Shaping a nanobody to fit a DUF2141 protein from Ruegeria

The target is a DUF2141 domain-containing protein from the bacterium Ruegeria, and the sequence used may represent just one domain of it. Its binding site spans a set of strands and the loops beside them. The strands offer hydrophobic and aromatic side chains such as leucine and tyrosine, while the loops offer a methionine, exposed backbone and scattered charges.

Target sequence: MIKTAFFAGLMALAASQATAGDIQIDITGVDAGRGGVIHVLAFDDKTAFDQSQMAKIVGYAKIPASGSTVSGTLENQKPGQLAIMIHHDQNDNGQFEMKGPIPQEGWAYSKGAGVRSLPAFEDAAIEYDGNTSSLGLKMNYAN

Starting binder, a 113-residue nanobody: DVQLQASGGGSVQAGGSLRLSCVASQNIKKVLVFGWYRQVPGSQRERVALIFGTEVYLAGSVEGRFTISRDNAKNSIYLQMNNLKPEDSAVYYCRAFDEKGYWGQGTQVTVSS

Co-folded model of the target and the binder:
């Protein structure tokens, strides 16, 4: 007998998807005494990530290893799956090898992956919505 | 700060070639990552080519036609564009990924059929 019409859909329209956005990467646990720089790499492709195909990254930031917490920005990242890989390049020599032996320098992956073994893309991949956001990662060192 | 000057754009007929240059104001020897991007009005910038150390990437739409290279002695990054097509028409930008991530000025490429 009584029609209850709810116009609840209007508030849902405020949650629009962005076409691309910036991701601030906050890195903790950095041993600044080692010097050098930190490379932040983003992959959106499983094969590229799993095989360390560095030229197929979709995002990159270079951050001075200047404190125990440092930050950088991955600009213009499209929505979808992203896996973040971090390498502390202590001598700033540009040598970046992710296919061979386990790195002798600092490393991190998104979702805290890769502490005990090399992660697959799925272990590190986050679902990015395209909005401006931030992500925290903690650096690991083997000694 | 690294400043970039892009040049080499212009008008060509389909099938023609152009060489884009991006000259940095400072030494680029320690800059690991460089890229070329393009943008048409109303769209976002799209990655065309990337150098990561000694590895190179080319977008599928330009693979086999474009080549990216760097010459550290000249502080320069190049994009050689062969067999140009009308769909390659865009403003092309270069970018150095140093600590501050600077963009170069754009250079217009126009390919007529």

Numbering runs sequentially along each chain and follows no antibody scheme. All structures and binding effects here are computed estimates that still need experimental confirmation.

At the outset, the binder's CDR2 lies against the target's M54–I57 loop, and its CDR1 reaches target Y60, K62, D92 and G94. Its CDR3 meets target Y60, P64 and E75, and framework residue R47 hydrogen-bonds to the backbone of target I57. Each trial modifies the incumbent, the best design so far, and is judged against it.

Trial 1 combines F52R and V56I in CDR2. Binder F52 nestles among target L41, M54, A55, I57, Y60 and F96, whereas V56 only grazes A55. One would expect this variant to bind far more weakly than the incumbent. No reliable pose emerges. A charged arginine seems ill suited to so hydrophobic a patch, although the effects of the two substitutions cannot be separated.

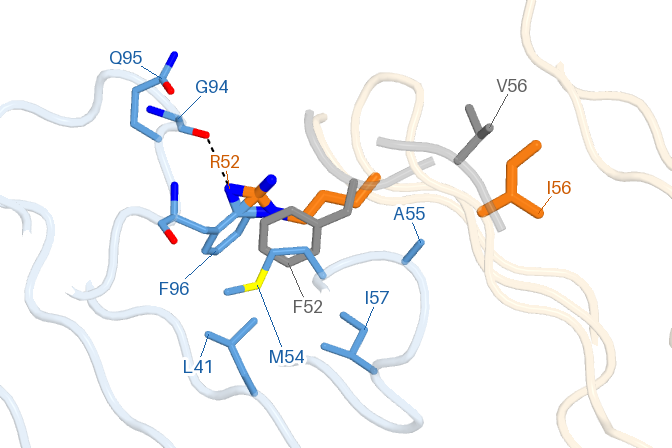
F52R and V56I near target L41, M54, A55, I57 and F96, with old side chains gray, new ones orange and target residues blue. In every panel, a dashed line is a polar contact in that particular model; a bond that most other predictions lack is treated as absent in the text.

Trial 2 makes F52L alone, replacing the ring in that patch with a branched aliphatic group. Predicted binding falls sharply, and the complex cannot be modelled with confidence. Hydrophobicity alone appears insufficient, perhaps because leucine lacks the ring's reach and flat face.

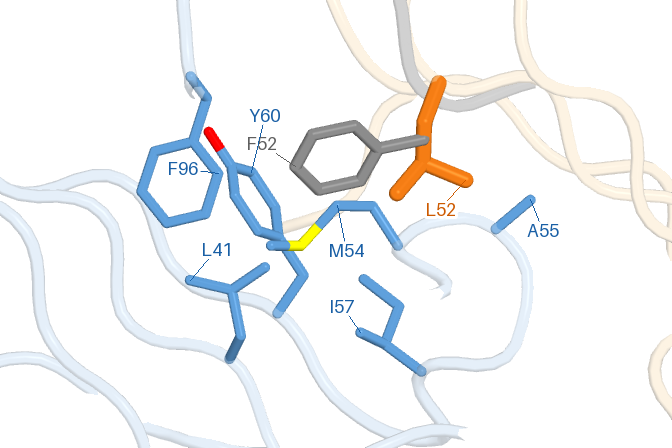
F52L, laid onto the earlier design's pose, with target L41, M54, A55, I57, Y60 and F96.

Trial 3 pairs E55Y with Y57F, both in CDR2. Binder E55 hydrogen-bonds to the backbone of target M54 and A55, and Y57 rests against A55 and K56. The double mutant should bind much less avidly than the incumbent. Its placement is uncertain. Losing the carboxylate that holds the target's backbone is a possible cause, but the missing tyrosine hydroxyl could also contribute.

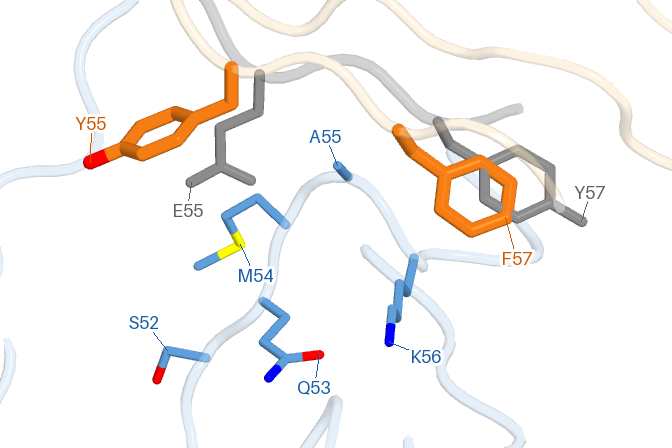
E55Y and Y57F beside the target loop from S52 to K56.

Trial 4 introduces G101T in CDR3, where the glycine has no persistent contact with the target. The resulting interface is predicted to be much more stable, and this design becomes the incumbent. The threonine only brushes target E75, too little to explain so large a gain. Since threonine restricts the backbone more than glycine does, it may help hold CDR3 in a useful shape.

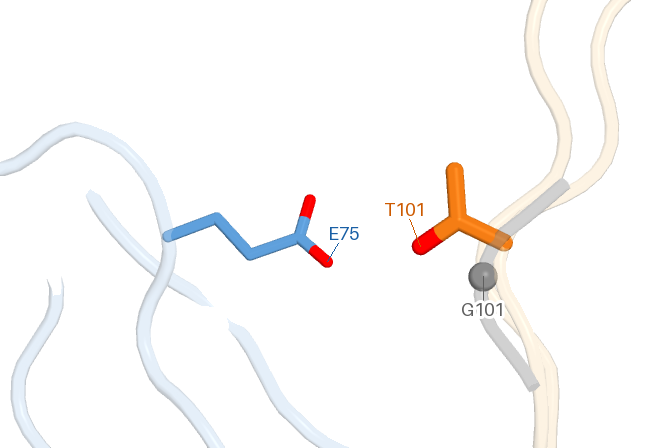
G101T with target E75.

Trial 5 combines E55K in CDR2 with R95K in CDR3. Binder E55 holds the backbone of the target loop and leans on M54, while R95 forms a salt bridge with target E75. With both substitutions, the binder is expected to bind far worse. The model finds no dependable arrangement. Lysine cannot accept hydrogen bonds as glutamate does, and it lacks arginine's broad guanidinium group, so either change could be responsible.

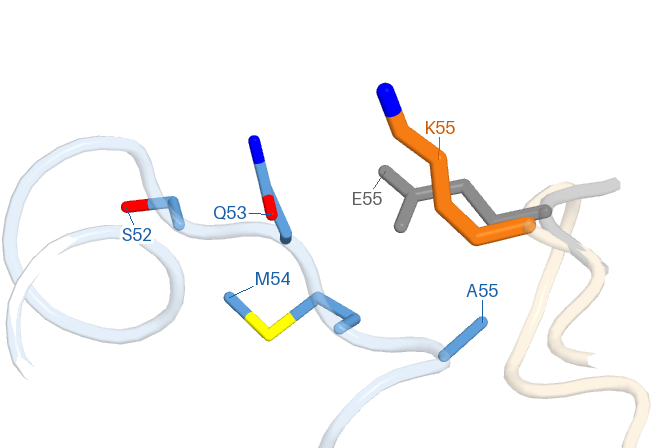
E55K, laid onto the earlier design's pose, with target S52, Q53, M54 and A55.

Trial 6 makes D98G in CDR3, where the incumbent's aspartate forms a salt bridge with target K62. The substitution likely makes the nanobody a looser binder. Glycine scarcely reaches K62, and the lost charge pair is a reasonable explanation, possibly compounded by a more flexible loop.

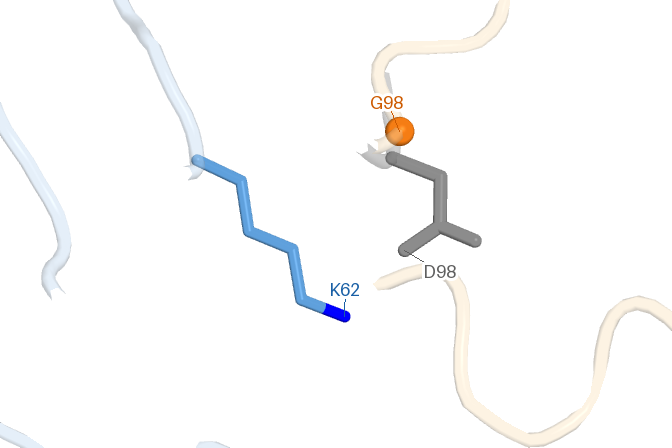
D98G with target K62.

Trial 7 tests F52W, enlarging the ring that sits against target L41, M54, A55, I57 and Y60. One would expect much weaker binding than the incumbent's. The variant has no well-defined pose. Together with the leucine result, this suggests that the patch selects for shape, and that an indole may be too large for it.

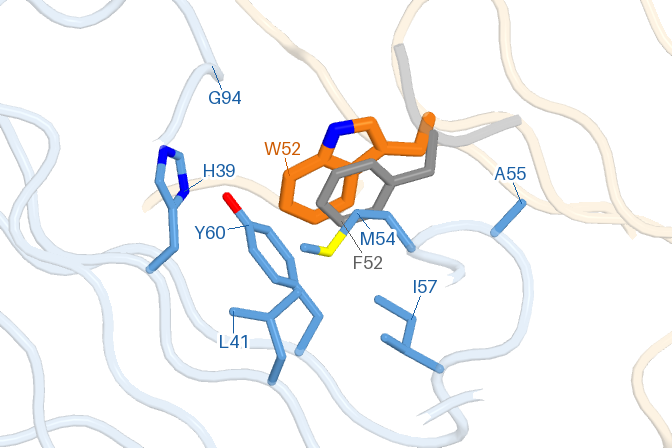
F52W among target H39, L41, M54, A55, I57, Y60 and G94.

Trial 8 joins V56T in CDR2 to F97M in CDR3. Binder V56 makes only glancing contact with target A55, and F97 lies against target Y60. Predicted binding goes up, and both substitutions pass into the new incumbent. T56 remains marginal, M97 still meets Y60, and binder E99 now also rests against target K62. A flexible methionine may let CDR3 settle more closely, or threonine may suit a peripheral position better than valine, but neither can be credited alone.

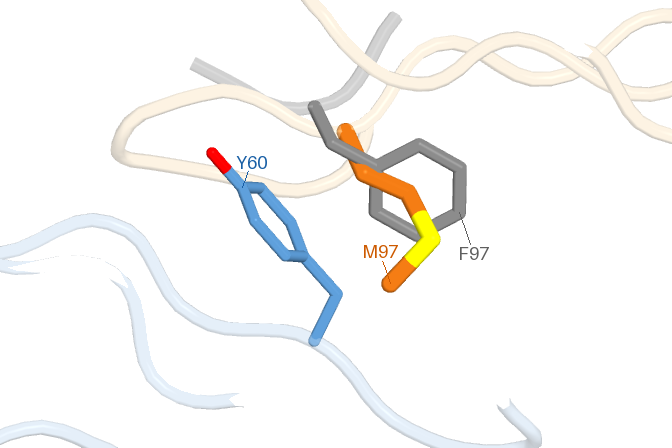
F97M with target Y60.

Trial 9 combines F52H and T101I. Binder F52 fills the hydrophobic patch around target L41, I57 and Y60, while T101 lightly touches E75. This mutant should bind far less avidly than the incumbent. It cannot be placed reliably on the target. A smaller, polar ring would fit the pattern of intolerance at position 52, although the isoleucine may add a cost of its own.

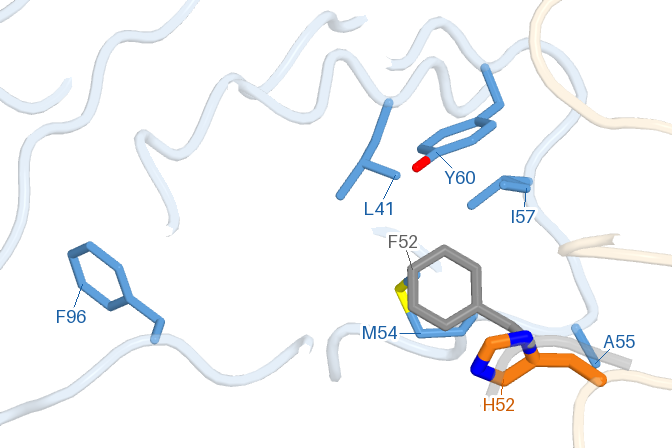
F52H among target L41, M54, A55, I57, Y60 and F96.

Trial 10 pairs L50I in CDR2 with D98P in CDR3. The leucine contacts target A55, and the aspartate pairs with target K62. The modelled interface is much less stable. Both new residues barely reach those partners, and binder E99 loses its hold on target K62 and P64. Proline removes the charge and may also bend CDR3 away, though the poorer packing of isoleucine could share the blame.

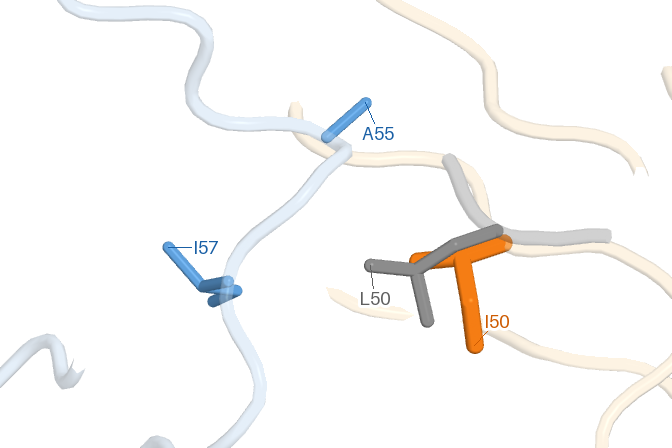
L50I with target A55 and I57.

Trial 11 makes F52M, putting a flexible chain in place of the ring that spans target L41, M54, A55, I57, Y60 and F96. With this substitution, the binder is expected to bind far worse. Methionine keeps L41, M54, I57 and F96 but loses A55 and Y60. In CDR1, binder L32 gains contact with Y60, and K30 gains a hydrogen bond to the backbone of target D92. These additions apparently cannot replace the fit of a phenyl ring.

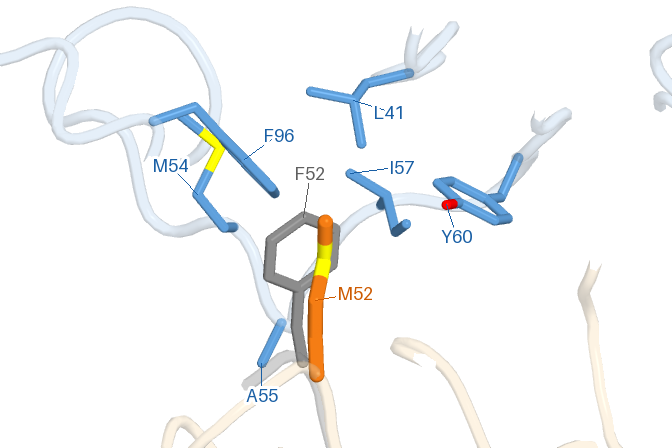
F52M among target L41, M54, A55, I57, Y60 and F96.

Trial 12 introduces L50F, enlarging a CDR2 residue that rests on target A55. This likely loosens binding relative to the incumbent. The ring reaches both A55 and I57, but binder F52 loses A55, K30 loses a salt bridge with target D92, and E99 leaves target K62. The added bulk may shift the binder, so that a local gain costs contacts elsewhere.

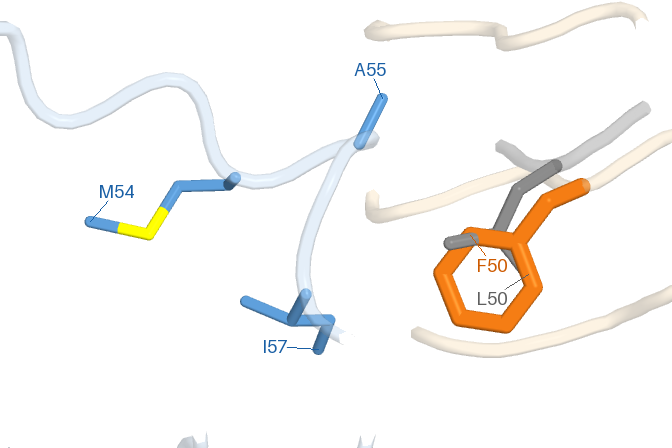
L50F with target M54, A55 and I57.

Trial 13 tests D98E, lengthening the acid paired with target K62 by one methylene. One would expect this variant to bind more weakly than the incumbent. The salt bridge survives, but binder E99 no longer lies against K62. Alongside the glycine result, this implies that both charge and geometry matter, with the shorter acid positioning the loop better.

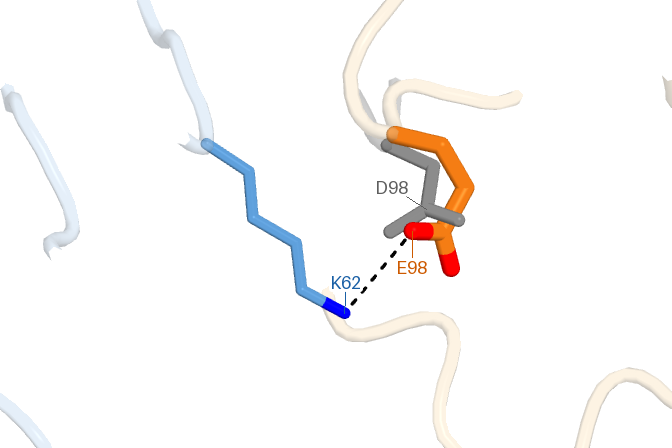
D98E with target K62.

Trial 14 makes E55Y on its own. The binder's glutamate hydrogen-bonds to the backbone of target M54 and A55 and also packs against M54. Predicted binding drops steeply. Tyrosine touches both residues but forms neither hydrogen bond, and binder E99 loses contact with target K62. Packing seems a poor replacement for the carboxylate's polar grip, and this substitution alone could account for the outcome of trial 3.

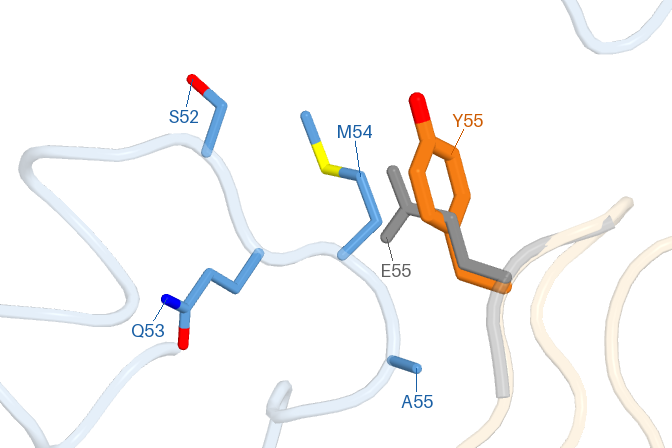
E55Y with target S52, Q53, M54 and A55.

Trial 15 combines K30H in CDR1 with E55L in CDR2. Binder K30 forms a salt bridge with target D92, and E55 engages the backbone at target M54 and A55. The mutant should bind much less avidly than the incumbent. No trustworthy pose is found. Leucine cannot make the glutamate's hydrogen bonds, and a mostly neutral histidine is a poor partner for aspartate, so the loss could arise at either position.

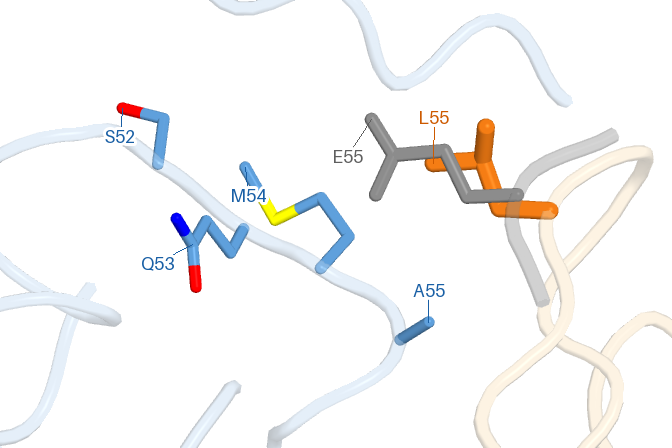
E55L with target S52, Q53, M54 and A55.

Trial 16 introduces Y57D in CDR2, where the tyrosine lies against target A55 and K56. The interface is predicted to be more stable, and the variant becomes the incumbent. Aspartate keeps both contacts and adds a salt bridge with K56. Meanwhile, binder L50 gains contact with target I57, and F52 gives up target F96. The probable benefit is charge complementarity, since the target's lysine now has an acidic partner.

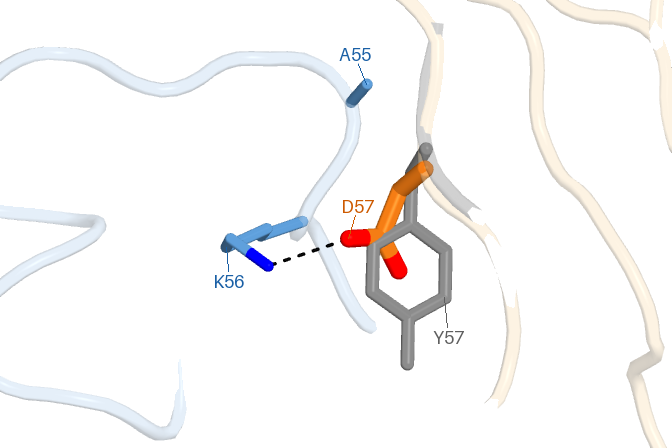
Y57D with target A55 and K56.

Trial 17 makes E99D, shortening a CDR3 side chain that rests on target P64. With this change, the binder is expected to bind about equally well, and the incumbent stays. Aspartate loses P64 and only skims target K62, suggesting that the proline contact contributes little.

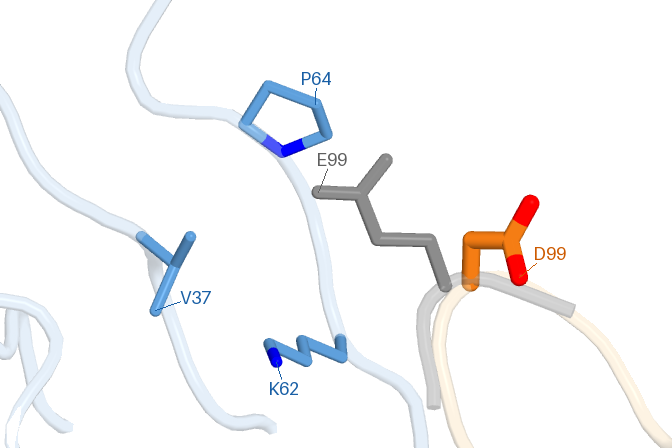
E99D with target V37, K62 and P64.

Trial 18 tests E99I, exchanging the same glutamate beside target P64 for a hydrophobic residue. The variant is likely neither appreciably tighter nor looser than the incumbent, which is retained. Isoleucine packs against both K62 and P64. The position appears tolerant, since neither removing its charge nor extending its packing makes a clear difference.

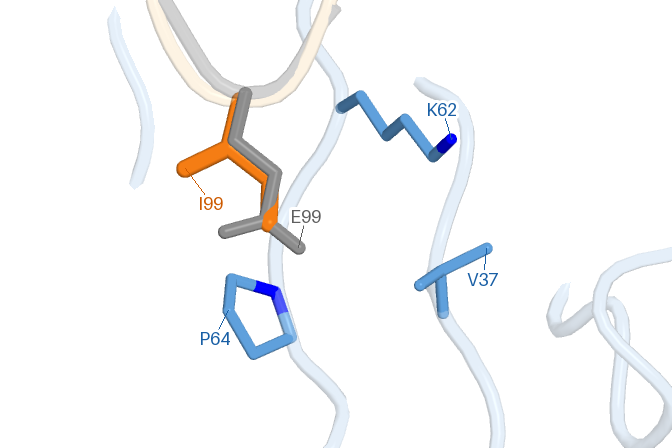
E99I with target V37, K62 and P64.

The best design overall is the one from trial 16, carrying V56T, Y57D, F97M and G101T. Its interface is modelled with confidence, and it is predicted to bind far better than the starting nanobody.

Final sequence: DVQLQASGGGSVQAGGSLRLSCVASQNIKKVLVFGWYRQVPGSQRERVALIFGTETDLAGSVEGRFTISRDNAKNSIYLQMNNLKPEDSAVYYCRAMDEKTYWGQGTQVTVSS

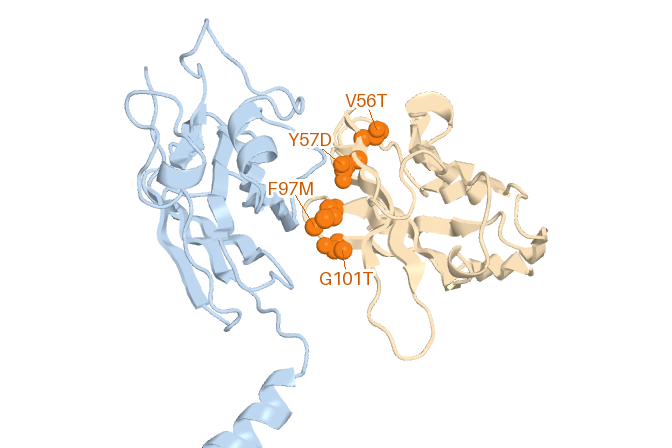
The whole final complex, with the target pale blue, the binder pale orange and side chains that differ from the start as orange spheres.

For this target, the predictions favor a closely fitted hydrophobic center with well-placed acids around it. Binder position 52 calls for phenylalanine against target L41, M54, A55, I57 and Y60. Leucine, methionine and tryptophan each fare much worse there, as do the pairs containing arginine or histidine. Glutamate is preferred at binder position 55 to hold the backbone near target M54, aspartate at 57 to pair with target K56, and aspartate at 98 to pair with target K62.

Around these anchors, the models favor leucine at binder position 50 and threonine at 101, although the threonine's contacts do not explain its benefit. Threonine at 56 and methionine at 97 are supported only as a pair. Binder K30 and R95 are prudent to keep, though neither is varied alone, and position 99 accepts glutamate, aspartate or isoleucine. The changes to avoid are reshaping the ring at 52, removing the acid at 55, lengthening or removing the acid at 98, and adding bulk at 50.